# Side-chain replacements in a minibinder against dihydrofolate reductase

Target, a gammaproteobacterial dihydrofolate reductase: MGIKYSLIVAIGKHREMGADNDLLWHLPRDMQFFKETTTGHAVVMGRKSWESIPQKYRPLPNRLNFVLTRDKNYSAEGATVIYDLKEVAQHLEGKNLTCFIIGGAQIYQLALETGLLNEMYVTQVHNTFEEADTFFPFVNWGEWEEEDILEQDKDEKHLYSFNIKKFTR

Starting minibinder, 80 residues: GPLTREELKDRAGEYLFGLRKEAAKKLDREDAQMLEFLHGVAMILVMDAPDEEALEELKDIVRDFVRDKVREAEERRRRR

This is the structural model for those sequences.
């Protein structure tokens, strides 16, 4: 049996992930969940995501970092460069780690298309964002078993309530 | 009185969120999407910061990084 591939994402009511000129939300508890869940495992990001991390803080600490790109000449000190999501398995052989796909949008789409995913952690933000221009792909949720993980009400740190579900197959 | 560690981290997170929101207004789509990812990363680093000095360094490095990205975007627009 190969390694476990997981995806972690936060979305609005209509699968909103981002807007051209704005970050849609600031949800510290969701970020804490992301950190706790991915720590000790592998994360896969695209080249632009890697390049958005200030160099002093590359790679993301406490995780094996993978950068997925089509550029065969690309190098990423502190990370493993890959050209196909399946390549992560050979790098994790014997380590019993999960591979978390952490975005962006094109990487999420690729992960969904390949059939590799064993699980998804989906944060559902309880709001609609009319300004959004980036969306998570449609998923046939009926193909997945779901489990409730966490619910967060609005509070002084959270403008929006949200829940997190784990989907497995 | 002096702020607790939790209060310092909350303020750092709000600062970084505000910094990113203002910068996004000055960037094209691809650079703005980069700031979304950066914010997630910055929050992980805030949570892991051992003390106030580490939080202040993080805020400074992210601010300077974002400022550089805005400057690069503005230079590209002028060259058109």
């Amino acid at each position: 049996m190969g390694i476990k591939y997981s995806l972690i994402v936060a979305i609005g009511k209509h699968r909103e992930m981002g807007a051209d000129n704005d970050l849609l939300w600031h949800l510290p508890r969701d970020m804490q969940f992301f950190k706790e869940t991915t720590t000790g495992h592998a994360v896969v990001m695209g080249r632009k995501s890697w390049e958005s991390i200030p160099q002093k803080y590359r790679p993301l600490p406490n995780r094996l970092n993978f950068v997925l790109t089509r550029d065969k000449n690309y190098s990423a000190e502190g990370a493993t460069v890959i050209y196909d999501l399946k390549e992560v398995a050979q790098h994790l052989e014997g380590k019993n780690l999960t591979c978390f796909i952490i975005g962006g949008a094109q990487i999420y789409q690729l992960a969904l298309e390949t059939g590799l995913l064993n699980e998804m952690y989906v944060t559902q933000v309880h709001n609609t964002f009319e300004e959004a221009d980036t969306f998570f792909p449609f998923v046939n949720w009926g193909e997945w078993e779901e489990e409730d993980i966490l619910e967060q009400d609005k509070d002084e740190k959270h403008l929006y309530s949200f829940n997190i579900k784990k989907f497995t197959r | 009185g002096p702020l607790t560690r939790e209060e310092l981290k909350d303020r750092a997170g709000e600062y970084l969120f505000g910094l990113r929101k203002e910068a996004a207004k000055k960037l094209d789509r691809e650079d703005a999407q980069m700031l979304e990812f950066l914010h997630g990363v910055a929050m992980i680093l805030v949570m892991d910061a051992p003390d106030e000095e580490a939080l202040e360094e993080l805020k400074d490095i992210v601010r300077d990084f974002v400022r550089d990205k805005v400057r690069e975007a503005e230079e590209r627009r002028r060259r058109r």

The binder's second helix lies along a site that combines hydrophobic target residues (Met31, Phe34, Ile53, Leu60) with basic ones (Lys35, Arg63). Its first helix meets the target around Leu23 to His26, and its third covers target Pro54 to Tyr57. All structures and effects on binding here come from computation, not experiment.

Each mutant is compared with the parent sequence, the best design up to that point. Residues belong to the binder unless marked as the target's.

## Mutant 1

Is p.Gln33Arg + p.His39Met + p.Gly40Tyr predicted to strengthen or weaken binding?

Result: Predicted to weaken it. On helix 2, Arg33 keeps the hydrogen bond to target Thr134 and adds a salt bridge to target Asp133, while Tyr40 reaches target Met31 and Phe34. However, Met39 loses histidine's hydrogen bond to target His26 and most of its contact with target Leu23. Those losses may outweigh the gains, though no replacement is tested alone.

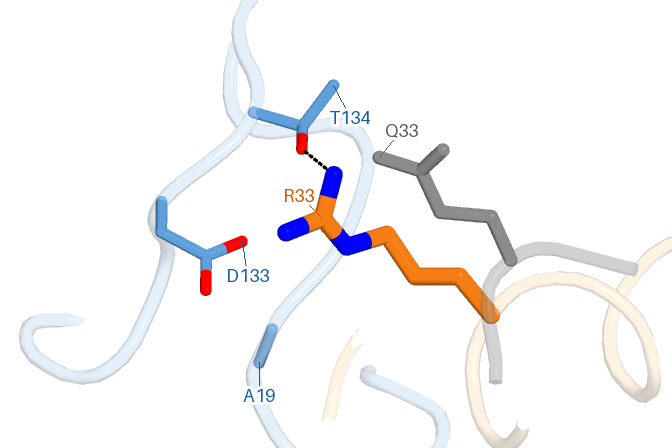
Close-up of p.Gln33Arg with target Asp133 and Thr134, with the old side chain in gray, the new in orange and target residues in blue. The close-ups each come from a single predicted structure, whose polar contacts are dashed; the text goes by what most predictions agree on, which may be fewer bonds.

## Mutant 2

Is p.Asp28Ala + p.Leu38Asn + p.Asp48Glu predicted to be the better binder?

Result: No, predicted worse. Loop residue 28 had little contact to lose. On helix 2, Asn38 gives up leucine's packing against target Pro54 for a hydrogen bond to the backbone of target Ser52. Glu48 shifts a salt bridge from target Lys35 to target Arg63. Losing the hydrophobic contact is one plausible cost.

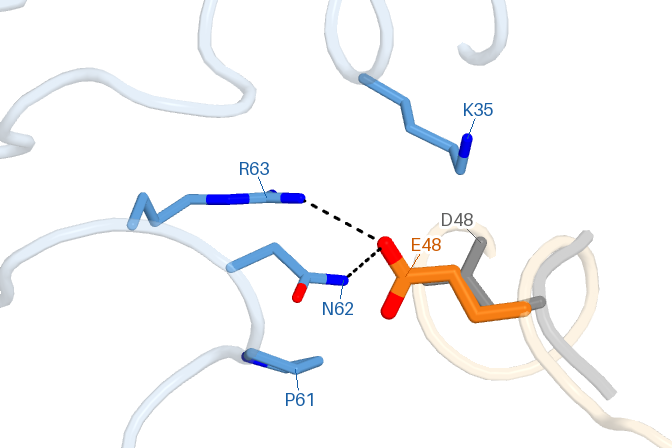
The p.Asp48Glu replacement with target Lys35, Asn62 and Arg63.

## Mutant 3

True or false: p.Ile44Asp is expected to boost affinity.

Result: False; predicted affinity goes down. Ile44, on helix 2, rests against target Phe34 and Lys35. Aspartate forms salt bridges with target Lys35 and Arg63 but leaves the aromatic ring, and neighboring Asp48 stops packing against that lysine. In this parent sequence, the new charge pairs apparently cannot repay the lost nonpolar contact.

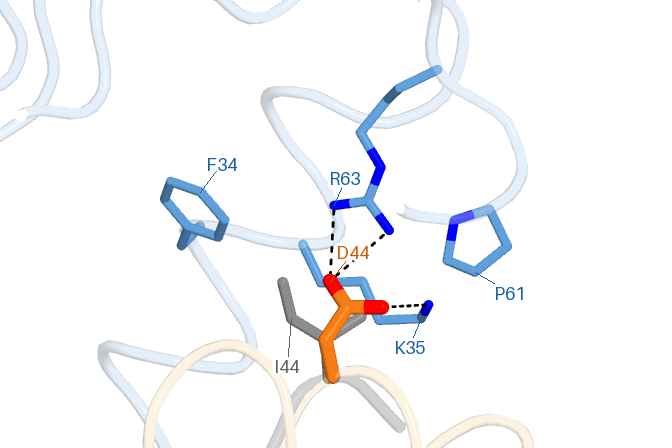
The p.Ile44Asp replacement with target Phe34, Lys35 and Arg63.

## Mutant 4

Is p.Leu27Phe + p.Phe37Leu + p.Asp48Glu neutral for predicted binding?

Result: No, it is computed to be strongly detrimental. Phe37, on helix 2, fills a pocket lined by target Met45, Ser49, Ile53 and Ile102, whereas the smaller leucine reaches only the serine. Loop residue 27 grazes target Asn21 either way, and Glu48 gains contacts, including a salt bridge to target Arg63. The underfilled pocket is the likeliest cause, although it is not isolated.

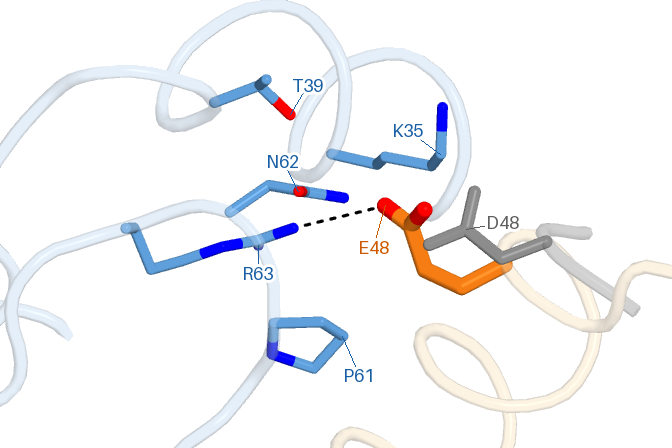
The p.Asp48Glu replacement with target Lys35, Pro61, Asn62 and Arg63.

## Mutant 5

Is p.Glu14Gln + p.Phe17Tyr + p.Val41Leu predicted to strengthen or weaken binding?

Result: Predicted to weaken it greatly. Phe17, on helix 1, lies against target Leu23, Trp25 and His26. Tyrosine loses the tryptophan contact, perhaps because its hydroxyl fits poorly there. Residue 14 stays peripheral, and Leu41 meets target Ile53 and Leu60 just as valine did. Suspicion falls on Tyr17, but extra bulk at 41 could also matter.

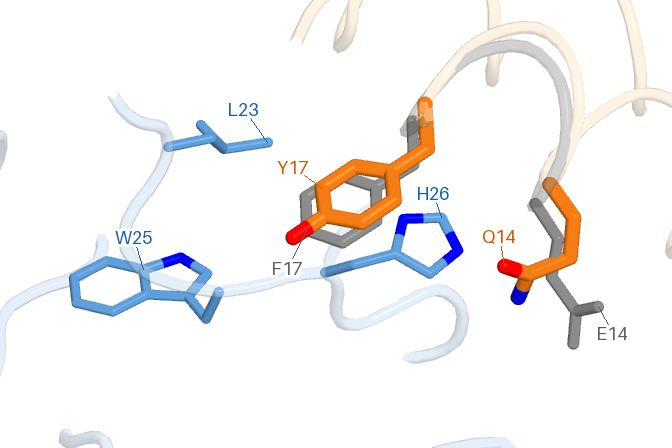
The p.Phe17Tyr and p.Glu14Gln replacements with target Leu23, Trp25 and His26.

## Mutant 6

Is p.Glu36Asp predicted to be the better binder?

Result: No, predicted comparable, so the parent sequence stays. The shorter acid on helix 2 preserves both the charge and the contact with target Leu23, which may explain the tolerance. Elsewhere, Glu30 gains packing against target Lys48, while Arg29 loses its backbone hydrogen bond to target Asp20.

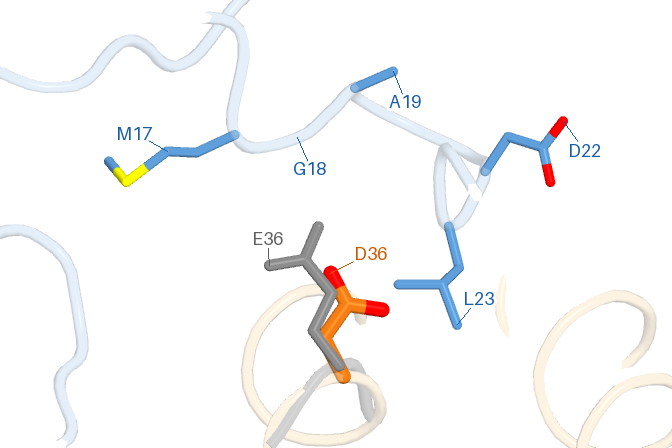
The p.Glu36Asp replacement with target Ala19, Asp22 and Leu23.

## Mutant 7

True or false: p.Met34Gln + p.Gly40Tyr + p.Ile44Asp is expected to boost affinity.

Result: True, predicted affinity goes up, and all three helix 2 replacements enter the parent sequence. Tyr40 packs against target Met31 and Phe34, where glycine offered almost nothing. Asp44 forms salt bridges with target Lys35 and Arg63. Gln34 only brushes target Ser52, on which methionine rested.

Asp44 alone was unfavorable in mutant 3, and Tyr40 was part of unfavorable mutant 1. One reading is that they cooperate: tyrosine covers target Phe34, freeing position 44 to pair with the basic residues. A contribution from Gln34, or from new hydrogen bonds to target Asn21, cannot be excluded.

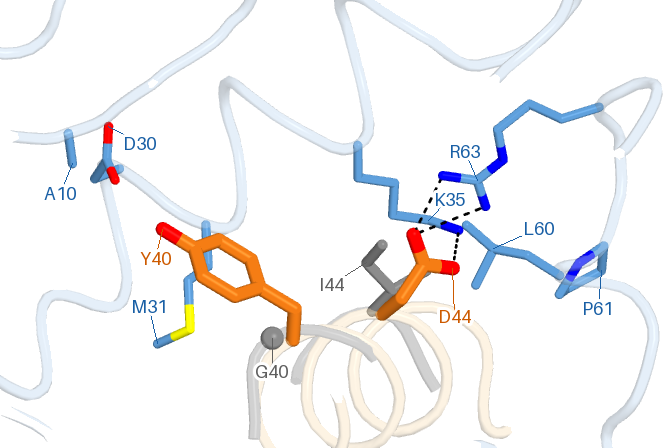
The p.Ile44Asp and p.Gly40Tyr replacements with target Asp30, Met31, Lys35 and Arg63.

## Mutant 8

Is p.Met47Glu neutral for predicted binding?

Result: No, it is modelled as highly detrimental. Met47, late in helix 2, spans target Met31, Gln32 and Lys35. Glutamate keeps only the lysine contact and forms no salt bridge with it. This patch seems to need nonpolar packing despite the positive charge nearby.

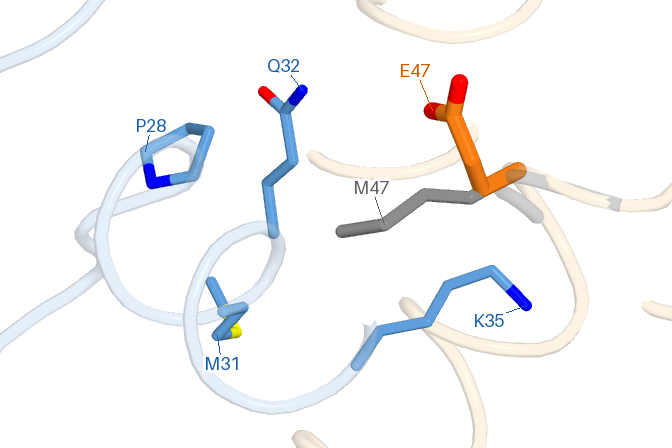
The p.Met47Glu replacement with target Met31, Gln32 and Lys35.

## Mutant 9

Is p.Ala32Ile + p.Glu36Leu + p.Glu57Arg predicted to strengthen or weaken binding?

Result: Predicted to weaken it sharply. In the current parent sequence, Glu36 hydrogen-bonds to target Ser49; leucine cannot, and lies against target Trp25 instead. The bulkier Ile32 meets target Asp20 in place of target Asn21, and hydrogen bonds to that asparagine disappear. On helix 3, Arg57 reverses a charge and loses the salt bridge to target Lys56. Any of these could contribute.

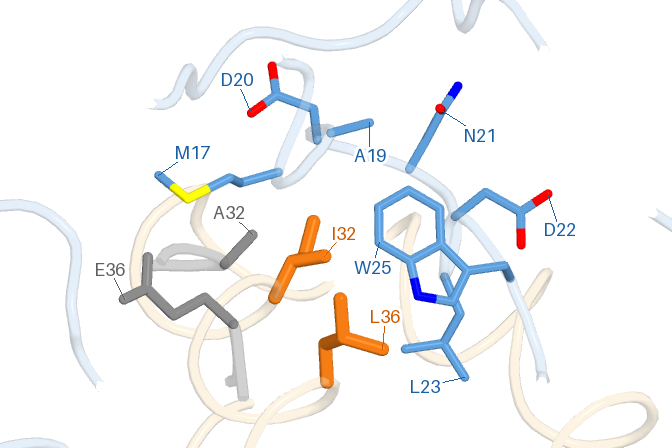
The p.Glu36Leu and p.Ala32Ile replacements with target Asp20, Asn21 and Trp25, the old binder overlaid on the new pose.

## Mutant 10

Is p.Glu36Asp predicted to make a better binder of the current parent sequence?

Result: No, predicted comparable, and it is not kept. Glu36 packs against target Lys48 and Ser49 and hydrogen-bonds to the serine, while aspartate scarcely reaches this surface. The glutamate's contacts therefore seem to bring little net benefit.

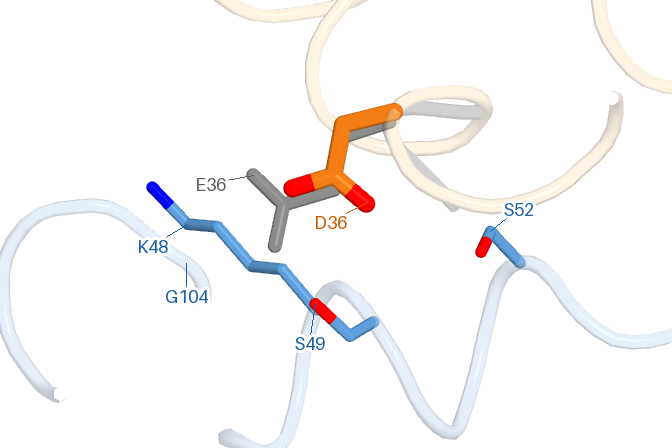
The p.Glu36Asp replacement with target Lys48, Ser49 and Ser52.

## Mutant 11

True or false: p.Phe17Gln + p.Ala32Thr + p.Leu38Asp is expected to boost affinity.

Result: False; predicted affinity falls steeply. Gln17 loses phenylalanine's contact with target Trp25, and Asp38 loses leucine's with target Pro54. Thr32 adds a hydrogen bond to target Asn21, but the backbones of Leu27 and Arg29 lose theirs. Making hydrophobic positions polar is the probable cost, consistent with mutants 2 and 5.

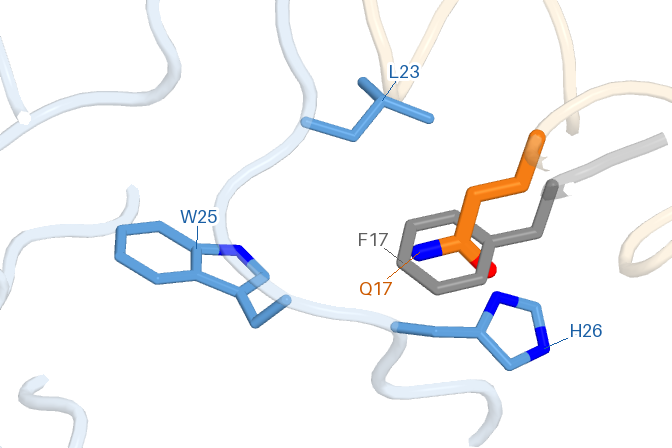
The p.Phe17Gln replacement with target Leu23, Trp25 and His26.

## Mutant 12

Is p.Glu36Gln neutral for predicted binding?

Result: No, it is computed to be beneficial, and it joins the parent sequence. Residue 36 leaves target Lys48 and Ser49 to pack against target Trp25 and hydrogen-bond to its backbone. Gln34 takes up the vacated partners, and Glu30 regains a salt bridge to target Lys48, although helix 1 loses some contacts with target Asn21 and Asp22.

Glutamine has glutamate's length but is uncharged and can donate a hydrogen bond. That may be its advantage over both acids and over leucine, which also reached target Trp25 in mutant 9.

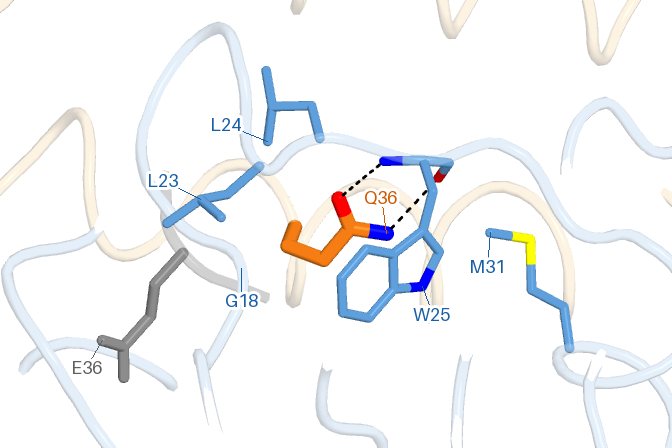
The p.Glu36Gln replacement with target Leu23, Leu24 and Trp25, the old binder overlaid on the new pose.

## Mutant 13

With Gln36 in place, is p.Met47Glu predicted to strengthen or weaken binding?

Result: Predicted to weaken it. As in mutant 8, glutamate retains target Lys35 but lets go of target Met31 and Gln32. The same loss in two backgrounds supports the inference that methionine's packing matters.

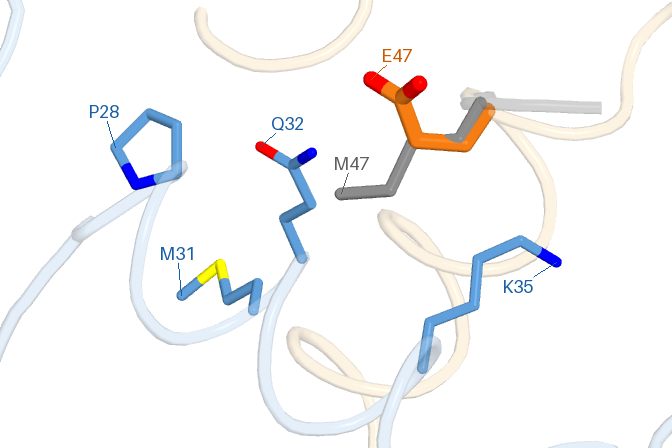
The p.Met47Glu replacement with target Pro28, Met31, Gln32 and Lys35.

## Mutant 14

Is p.Leu45Met predicted to be the better binder?

Result: No, predicted comparable, so leucine stays. Both side chains extend from helix 2 to target Tyr57 and Pro61. This patch appears content with either of these similarly sized hydrophobic residues.

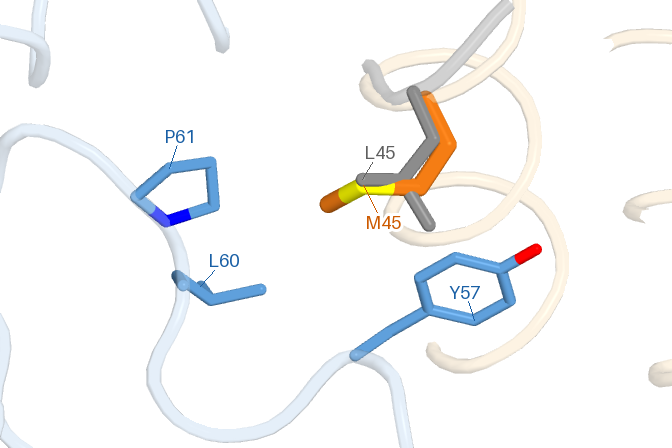
The p.Leu45Met replacement with target Tyr57, Leu60 and Pro61.

## Mutant 15

True or false: p.Lys9Leu + p.Phe17Tyr + p.His39Met is expected to boost affinity.

Result: False; predicted affinity drops a long way. Residue 9, on helix 1, has no lasting target contact in either form. Tyr17 again loses target Trp25, while Met39 loses the hydrogen bond to target His26 and loosens its contact with target Met31. Both appeared in earlier unfavorable mutants, but their shares of the effect cannot be separated.

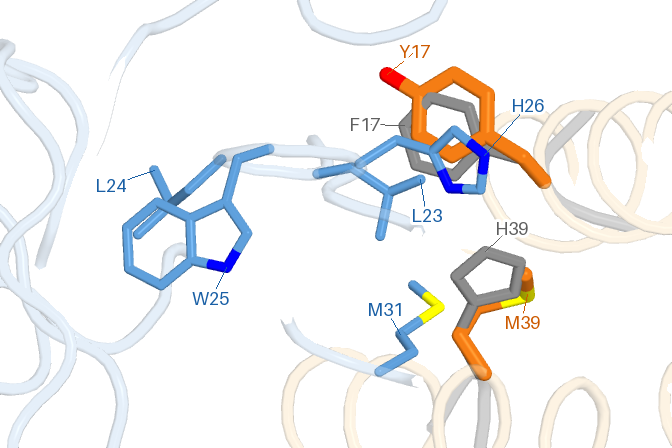
The p.Phe17Tyr and p.His39Met replacements with target Trp25, His26 and Met31.

## What this target wants from a binder

The best design is mutant 12, which carries p.Met34Gln + p.Glu36Gln + p.Gly40Tyr + p.Ile44Asp. It is predicted to bind far better than the starting design, and its interface is modelled with confidence.

Final sequence: GPLTREELKDRAGEYLFGLRKEAAKKLDREDAQQLQFLHYVAMDLVMDAPDEEALEELKDIVRDFVRDKVREAEERRRRR

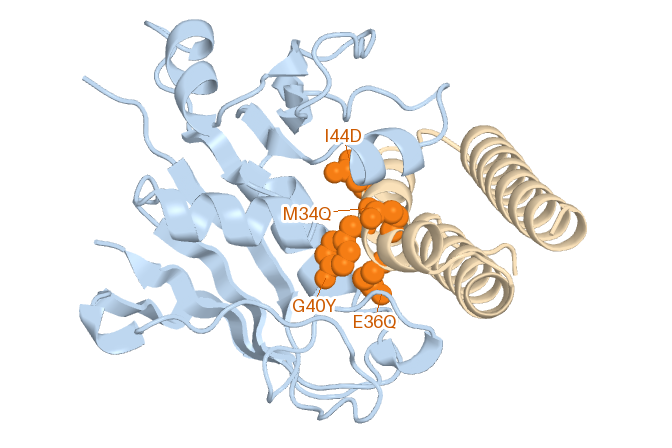
The final complex, with the target in pale blue, the binder in pale orange and side chains that differ from the start as orange spheres.

The predictions favor a hydrophobic face on helix 2. The clearest case is Met47, against target Met31 and Gln32, while position 45 accepts leucine or methionine. Combined replacements also suggest keeping Phe37 in its pocket, leucine at 38 and, on helix 1, Phe17 against target Trp25.

Around that face, they favor specific polar partners: Gln36 for the backbone of target Trp25, and probably His39 for target His26. Asp44, paired with target Lys35 and Arg63, is favored only in company with Gln34 and Tyr40. In the final model, that tyrosine covers target Met31 and Phe34 and hydrogen-bonds to target Trp25 and Asp30.

The predictions disfavor glutamate at 47 and Asp44 on its own. Less certainly, they argue against shrinking residue 37 or adding polarity at 17 and 38. Extra salt bridges seem to help at this site only when the nearby nonpolar surface stays covered.